The target is an archaeal DUF59 domain-containing protein: MPASGMADRRLDKIRRRVATALSSWNDPHGHGPVTKTGALKGVDVDSNGEVKIAFTPSRPHCPCCLLDLAKMRKTLLQQKRVESVHIEVIGVLESSRWTKVINQ

The starting binder is an antibody Fv, numbered sequentially along each chain: VH: EVQLVESGGGLVKPGGSLKLSCTASGFTFSSYHMSWVRQTPEKRLEWVAFINRSGSSAYYPDTVKGRFTISRDNAENTLYLQMSSLKSEDTAIYYCARGRKDILNYWGLGTTLTVSS VL: DIQMTQSPSSLSASLGGRVTITCKASQDTLDWVAWYQHKPGKGPRLLIHYANKLQPGIPSRFSGSGSGRDYSFSISNLEPEDVATYYCLQNIIMYSFGAGTKLELK

The predicted pose of the binder on its target:
């Protein structure tokens, strides 16, 4: 019970840090926060600090969207107790290539 | 004390294969991502492979993709680089490097691969 | 691909002096630049990450600065153990290193 309760509080803290960072992350083309533009398709966080995000970029052929996703991943990695971040790019032609490039 | 020790380098002919190893100690190996980085004879540093801490994901630059395979054995605290279809431009000192949050914060001593006729 | 153009390729300086090395990125790296020291027979040693954050245990006479595409690394009060080759690295997308700067003593 005490070890389980500590794991739950740790996970809740990680979730809050990730949610705060994402809710303040604006689309690079002026469409507002990624939590409201539909670009953010899903977020999964586990108690080991592994974060998985599903994301559709607003302009899939624009290098600034790639750089912005790389910066978003780095920003999440800087959060306390976040140990890894994987952003799965989905719903665009080059999804697999984008996913490989940004998750290094 | 963190230690990374590479081994398995040597002289290989073009088209040949070689497997490098890197033995880790002094830290919890399974908690870190690992990379291979090489230094060419021209003294340039080039990243050549990445593997996540569980071994479930690996990434490569286009220059080695399809020829190099990074792997790890977390029970034996060992990182591997299987190299095939070797070319003269693969001649380098190969370092294993420990990564956390995309920062390569500790490197081994290196092992030398020479690809020559 | 983000290219890192490092200069100078070599330099010579006196003990107690100060040197500065620069790296220019082909694209904005958003301060995701690191600096490494490399001595023969050893692995590269991380000195600075995120443009200006000194690694624990590294003397404060090493420093980094810059933003955007233009980054600088300086060593003040040069000591004999600073003879090495120095590399910048961008790590915003993948890893790209500068060509290196060999530091020698006069």
């Amino acid at each position: 019970m005490p070890a389980s309760g500590m794991a739950d509080r740790r996970l809740d803290k990680i979730r809050r840090r990730v949610a705060t960072a994402l809710s303040s992350w604006n689309d690079p083309h002026g469409h507002g926060p990624v939590t409201k533009t539909g670009a953010l398709k899903g977020v999964d966080v586990d108690s080991n600090g592994e974060v998985k995000i599903a994301f559709t970029p607003s302009r899939p052929h624009c290098p600034c969207c790639l750089l912005d996703l790389a910066k978003m991943r780095k920003t999440l990695l800087q959060q306390k107790r976040v140990e890894s971040v994987h952003i799965e790019v989905i719903g665009v032609l080059e999804s697999s290539r984008w996913t490989k490039v940004i998750n290094q | 004390e963190v230690q990374l020790v590479e081994s398995g380098g040597g002289l290989v002919k073009p088209g040949g294969s070689l497997k490098l190893s890197c033995t880790a100690s002094g830290f919890t190996f399974s908690s870190y991502h690992m990379s291979w980085v090489r230094q060419t004879p021209e003294k340039r540093l080039e990243w050549v492979a990445f593997i996540n801490r569980s071994g479930s994901s690996a990434y490569y630059p286009d220059t080695v993709k399809g020829r190099f395979t990074i792997s790890r054995d977390n029970a034996e605290n060992t990182l591997y680089l299987q190299m095939s279809s070797l070319k003269s431009e693969d001649t380098a000192i190969y370092y294993c490097a420990r990564g956390r949050k995309d920062i390569l914060n500790y490197w081994g001593l290196g092992t030398t691969l020479t690809v020559s006729s | 691909d983000i290219q890192m153009t490092q200069s100078p390729s070599s330099l010579s300086a006196s003990l107690g002096g100060r040197v500065t090395i620069t790296c220019k990125a082909s694209q904005d790296t958003l301060d995701w630049v690191a600096w490494y020291q490399h001595k023969p027979g050893k692995g590269p040693r991380l000195l600075i990450h995120y443009a200006n954050k000194l690694q624990p245990g590294i003397p404060s006479r090493f420093s980094g600065s810059g933003s955007g595409r233009d980054y600088s690394f300086s060593i003040s009060n040069l000591e004999p153990e600073d003879v090495a080759t120095y590399y910048c690295l961008q790590n915003i997308i993948m890893y790209s290193f500068g060509a290196g700067t060999k530091l020698e003593l006069k």

The site centres on a helical stretch of the target, where basic Lys71, Arg73 and Lys74 lie among nonpolar Leu67, Ala70 and Leu77. It extends to acidic Glu50 and Glu83 and to the terminal Gln104. All structures and shifts in binding described here are computed, and none has been checked by experiment. Each design is made from and compared with the reference, the best binder so far.

## Design 1

Heavy-chain K101R lowers predicted affinity. In CDR-H3, Lys101 rests against target Leu77 and hydrogen-bonds to the backbone of Leu77 and Val82. Arginine keeps the charge but yields no reliable pose, suggesting that its broader tip fits this backbone niche poorly.

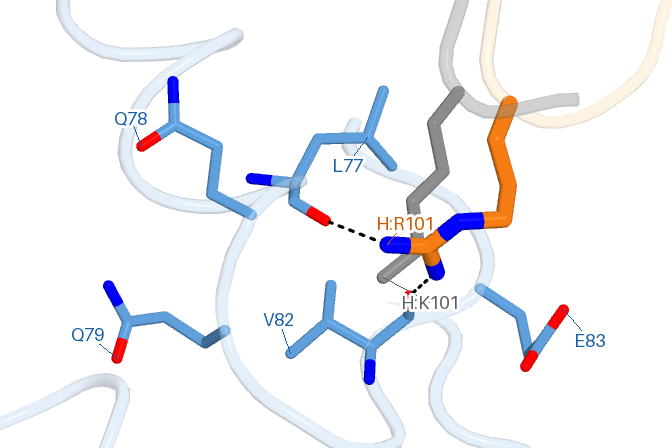
Heavy-chain K101R near target Leu77 and Val82, with the old side chain gray, the new one orange and target residues blue. Dashes in these pictures mark polar contacts in a single prediction; the text follows the consensus of the predictions, so the two can differ.

## Design 2

Light-chain Y50K/I92E is predicted to be detrimental. Tyr50 only grazes target Gln78, whereas Ile92 lies against target Lys71 and Lys74. The variant cannot be placed with confidence. Glutamate may be a poor partner for the lysines' hydrocarbon stems, although either change could be responsible.

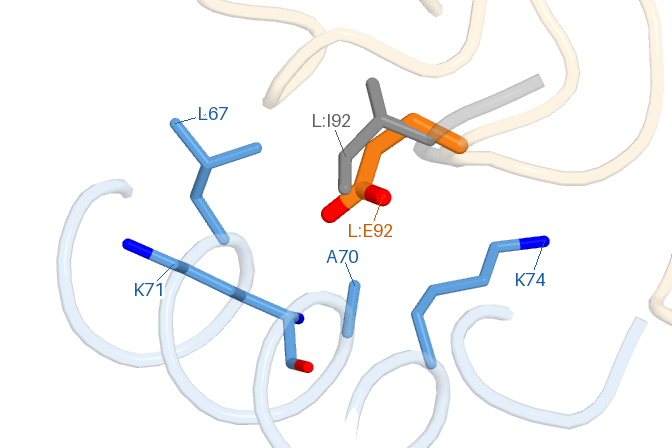
Light-chain I92E, overlaid on the earlier pose, near target Lys71 and Lys74.

## Design 3

Heavy-chain R100M/light-chain D28Y renders the modelled binder less potent. Methionine cannot keep the salt bridge from Arg100 to target Glu83, while Asp28 has only a glancing contact with target Leu67 to lose. The bridge is a plausible cause, but the new pose is uncertain.

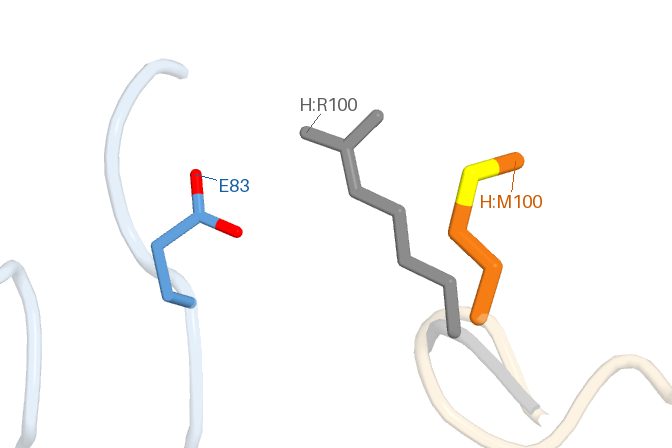
Heavy-chain R100M, overlaid on the earlier pose, beside target Glu83.

## Design 4

With heavy-chain D102N, predicted affinity falls. Asp102, in CDR-H3, forms salt bridges with target Arg73 and Lys74. Asparagine is similar in size but neutral, and gives no dependable pose, which points to a need for the charge.

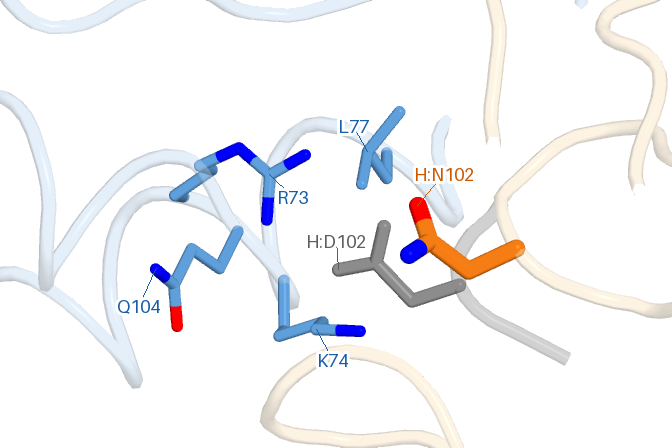
Heavy-chain D102N beside target Arg73 and Lys74.

## Design 5

The computed verdict on heavy-chain R53Y is unfavourable. Arg53, in CDR-H2, lies against target Glu50 and forms a salt bridge with it. Tyrosine cannot supply that charge pairing, perhaps explaining why no convincing complex emerges.

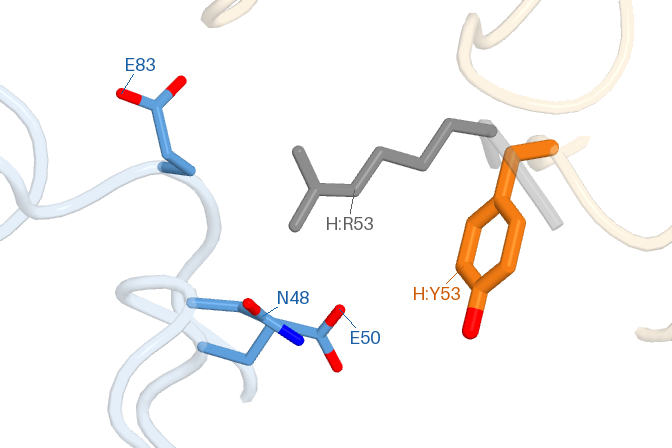
Heavy-chain R53Y near target Asn48, Glu50 and Glu83.

## Design 6

Heavy-chain D102Q/light-chain D28V is expected to weaken binding. Again a neutral amide replaces the acid facing target Arg73 and Lys74, and again the pose is unresolved. Any added effect of valine at the marginal light-chain position cannot be separated.

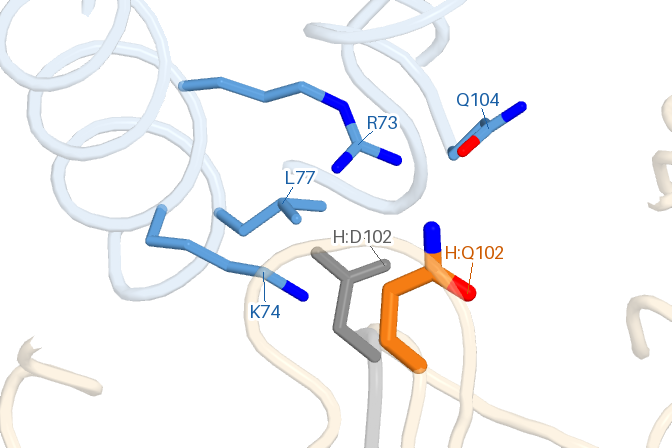
Heavy-chain D102Q beside target Arg73 and Lys74.

## Design 7

Heavy-chain D102E raises predicted affinity and becomes the reference. Glutamate keeps the salt bridges to target Arg73 and Lys74, while its packing shifts from Lys74 to Leu77. Its extra methylene may let the charge sit more comfortably. Elsewhere, light-chain Asp28 gains a hydrogen bond from its backbone to target Lys71.

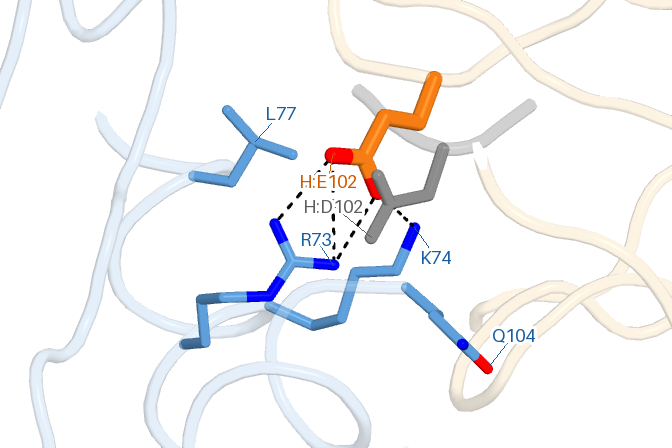
Heavy-chain D102E among target Arg73, Lys74 and Leu77.

## Design 8

Heavy-chain Y59W/light-chain L30N is predicted to be beneficial, and both changes enter the reference. Trp59 covers target Asn103 and Gln104 as tyrosine does, and Asn30 retains leucine's contact with target Lys71. Light-chain Asp28 trades its backbone bond for packing and a salt bridge with that lysine, and light-chain Ile92 reaches target Ala70. Either the larger ring or these adjustments could underlie the gain.

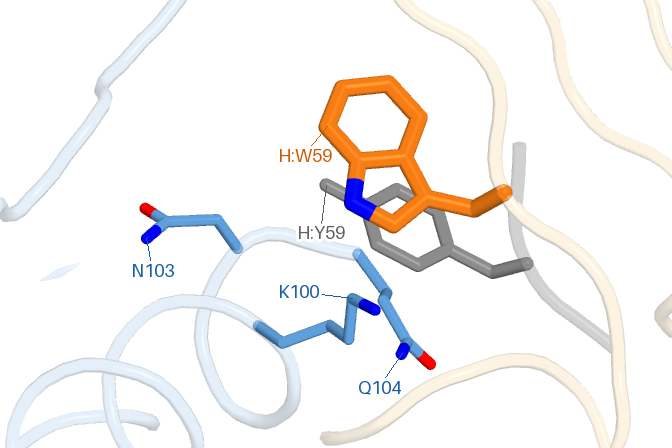
Heavy-chain Y59W near target Lys100, Asn103 and Gln104.

## Design 9

Heavy-chain E102D/light-chain I93M leaves predicted potency about the same, so the reference stands. Aspartate preserves the salt bridges, and Met93 extends beyond target Ala70 to Leu66 and Val101. Other contacts come and go, with heavy-chain Lys101 losing a bond to the backbone of target Gln79. Gains and losses may cancel.

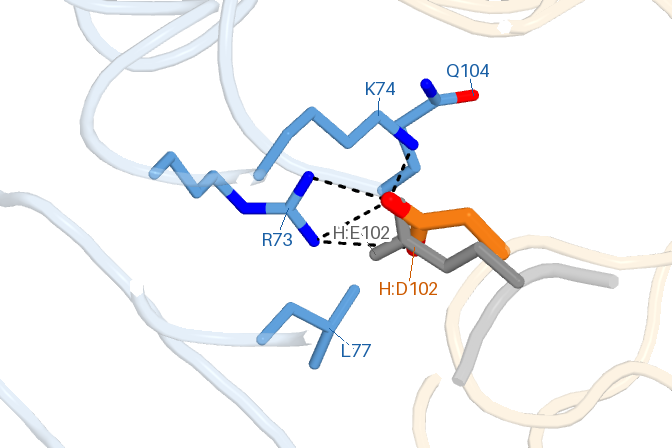
Heavy-chain E102D among target Arg73, Lys74, Leu77 and Gln104.

## Design 10

Heavy-chain E102K/light-chain N30Y sends predicted affinity sharply down. Lysine puts a positive charge where glutamate pairs with target Arg73 and Lys74, and tyrosine adds bulk beside target Lys71. Repulsion is a likely contributor, though there is no trustworthy pose to inspect.

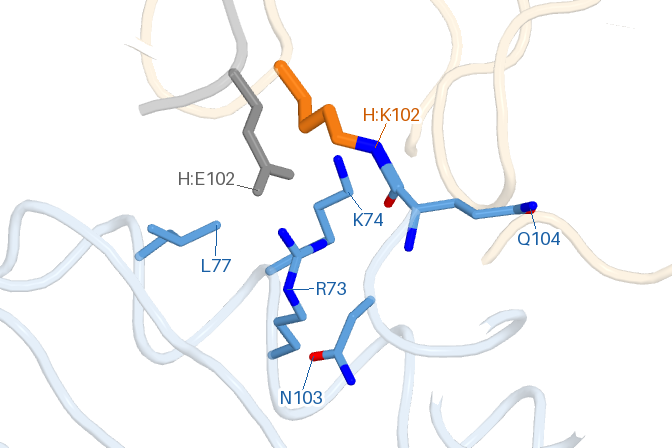
Heavy-chain E102K beside target Arg73 and Lys74.

## Design 11

Heavy-chain R53K is computed to be detrimental. Lysine keeps the salt bridge to target Glu50 but loses arginine's packing against target Glu83. Charge alone seems insufficient here, and arginine's longer reach and flat tip probably matter too.

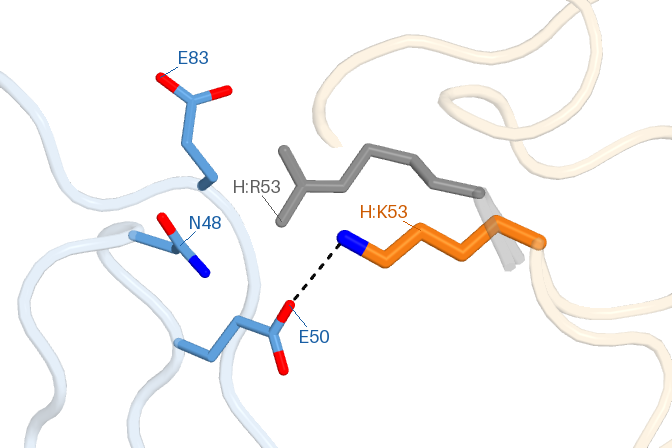
Heavy-chain R53K near target Glu50 and Glu83.

## Design 12

Heavy-chain R53K/E102S makes the modelled binder less potent. Lys53 again misses target Glu83. Ser102 hydrogen-bonds to target Arg73 and the backbone of target Gln104 but forms no salt bridges, and neighbouring Lys101 loses its bonds to target Leu77 and Gln79. New packing elsewhere apparently fails to compensate.

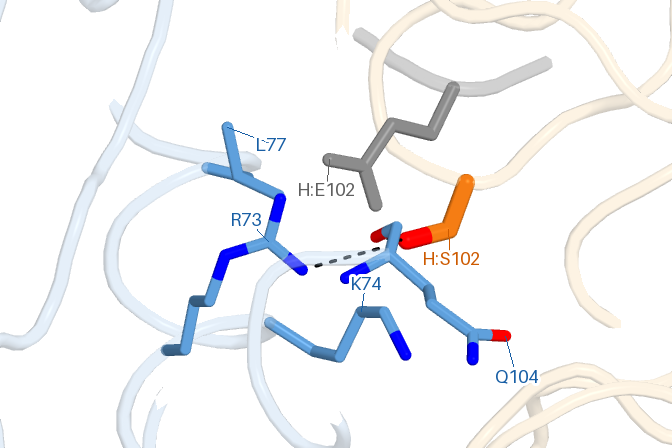
Heavy-chain E102S among target Arg73, Lys74 and Gln104.

## Design 13

With heavy-chain S57R/light-chain M94G, predicted affinity rises, and both changes are carried forward. Ser57 has no lasting target contact, whereas Arg57 packs against and hydrogen-bonds to target His86, despite the like charge of target Lys52 nearby. Gly94 replaces methionine's packing against target Gln104 with a hydrogen bond between the backbones. Neither change can be credited alone.

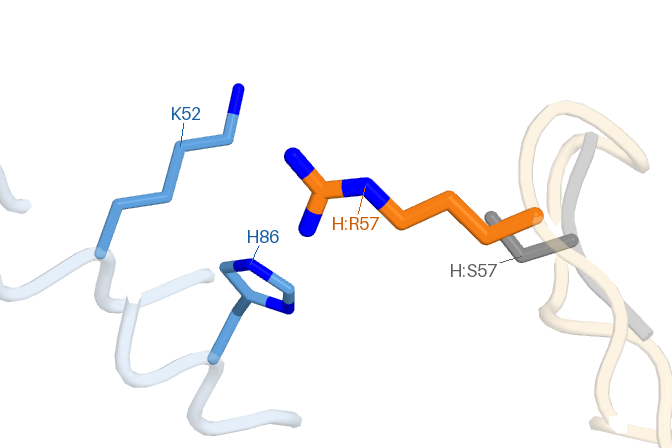
Heavy-chain S57R beside target Lys52 and His86.

## Design 14

The predicted verdict on heavy-chain K101R/E102L is strongly detrimental. Arg101 gains a salt bridge to target Glu83 and still bonds to the target backbone at Val82, but no longer at Leu77 or Gln79. Leu102 touches target Lys74 and Leu77 without any charge pairing. The new bridge seems a poor exchange for these losses.

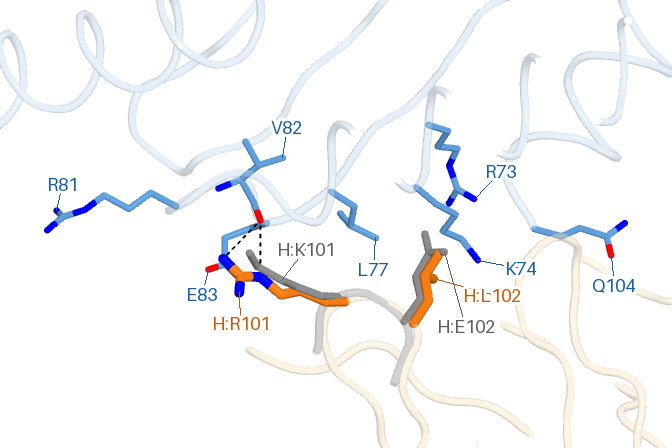
Heavy-chain K101R/E102L near target Arg73, Lys74, Leu77, Val82 and Glu83.

## Design 15

Light-chain I92L renders the modelled binder neither more nor less potent, and is not kept. Leucine meets the same target residues as isoleucine, Ala70, Lys71 and Lys74, so this patch appears indifferent to where the side chain branches.

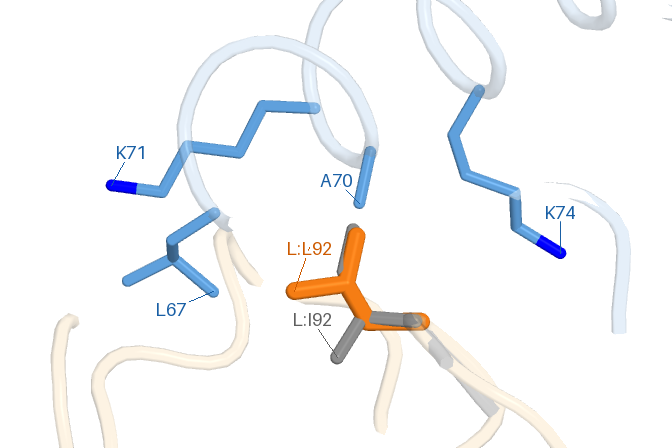
Light-chain I92L beside target Ala70, Lys71 and Lys74.

## Design 16

Heavy-chain W59Y/K101Y greatly lowers predicted affinity. The binder adopts a different pose, with Tyr59 against target Ala7, Asp8, Leu11 and Ser47, and Tyr101 against target Gly42, Val43 and Ala54. Because Tyr59 suits the original site in earlier designs, losing lysine's bonds to the target backbone is the likelier cause.

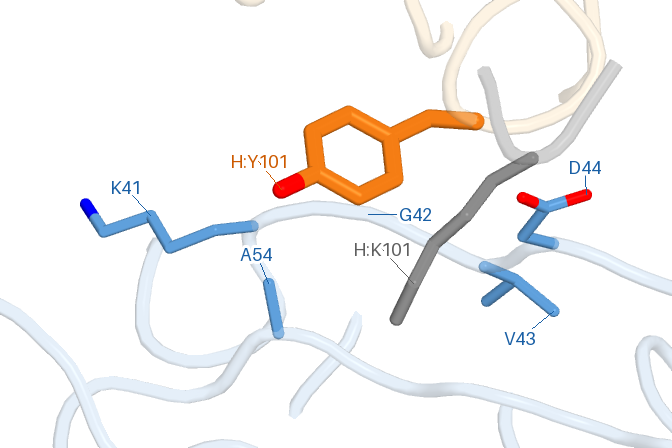
Heavy-chain K101Y, with the old binder overlaid on the new pose, near target Gly42, Val43 and Ala54.

## Design 17

Light-chain G94N is predicted to be detrimental. Asparagine keeps the backbone bond to target Gln104 and adds packing and hydrogen bonding there, so the contacts do not explain the result. Glycine may simply allow a less strained loop.

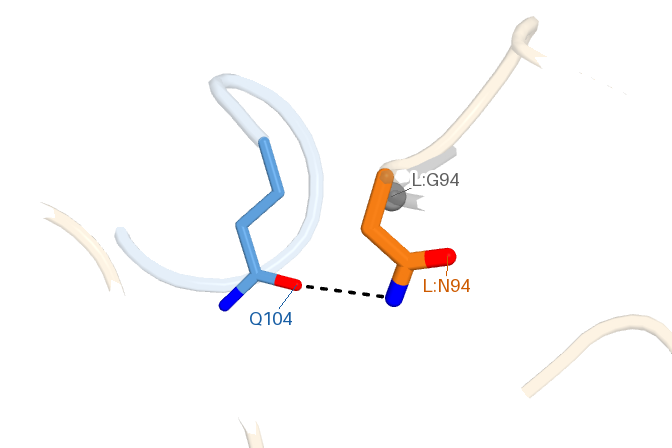
Light-chain G94N beside target Gln104.

## The resulting binder

Design 13 is the best overall and is predicted to bind far better than the start. It carries heavy-chain S57R/Y59W/D102E and light-chain L30N/M94G: VH: EVQLVESGGGLVKPGGSLKLSCTASGFTFSSYHMSWVRQTPEKRLEWVAFINRSGSRAWYPDTVKGRFTISRDNAENTLYLQMSSLKSEDTAIYYCARGRKEILNYWGLGTTLTVSS VL: DIQMTQSPSSLSASLGGRVTITCKASQDTNDWVAWYQHKPGKGPRLLIHYANKLQPGIPSRFSGSGSGRDYSFSISNLEPEDVATYYCLQNIIGYSFGAGTKLELK

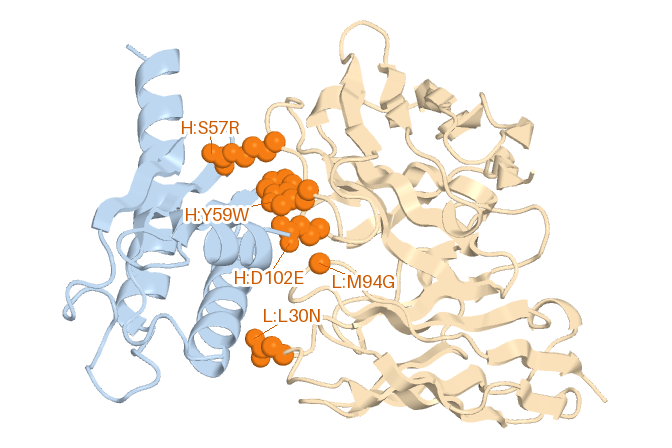
The final complex, with the target pale blue, the binder pale orange and side chains that differ from the start as orange spheres.

The predictions favour a heavy chain that matches both the charge and the shape of the site. Position 102 calls for an acid facing target Arg73 and Lys74, with glutamate preferred when changed alone. Position 101 favours lysine against the target backbone at Leu77, Gln79 and Val82. Arginine suits position 53, opposite target Glu50, and probably position 100, opposite target Glu83.

In the light chain, isoleucine or leucine at 92 covers the target helix, supported by Trp32 and Ile93, while Asp28 pairs with target Lys71. Glycine is preferred to asparagine at 94. Heavy-chain Arg57 and Trp59 and light-chain Asn30 are favoured only as parts of paired changes.

The predictions argue against neutralising or reversing the acid at heavy-chain 102, placing tyrosine at heavy-chain 53 or 101, and treating lysine and arginine as interchangeable at those two positions.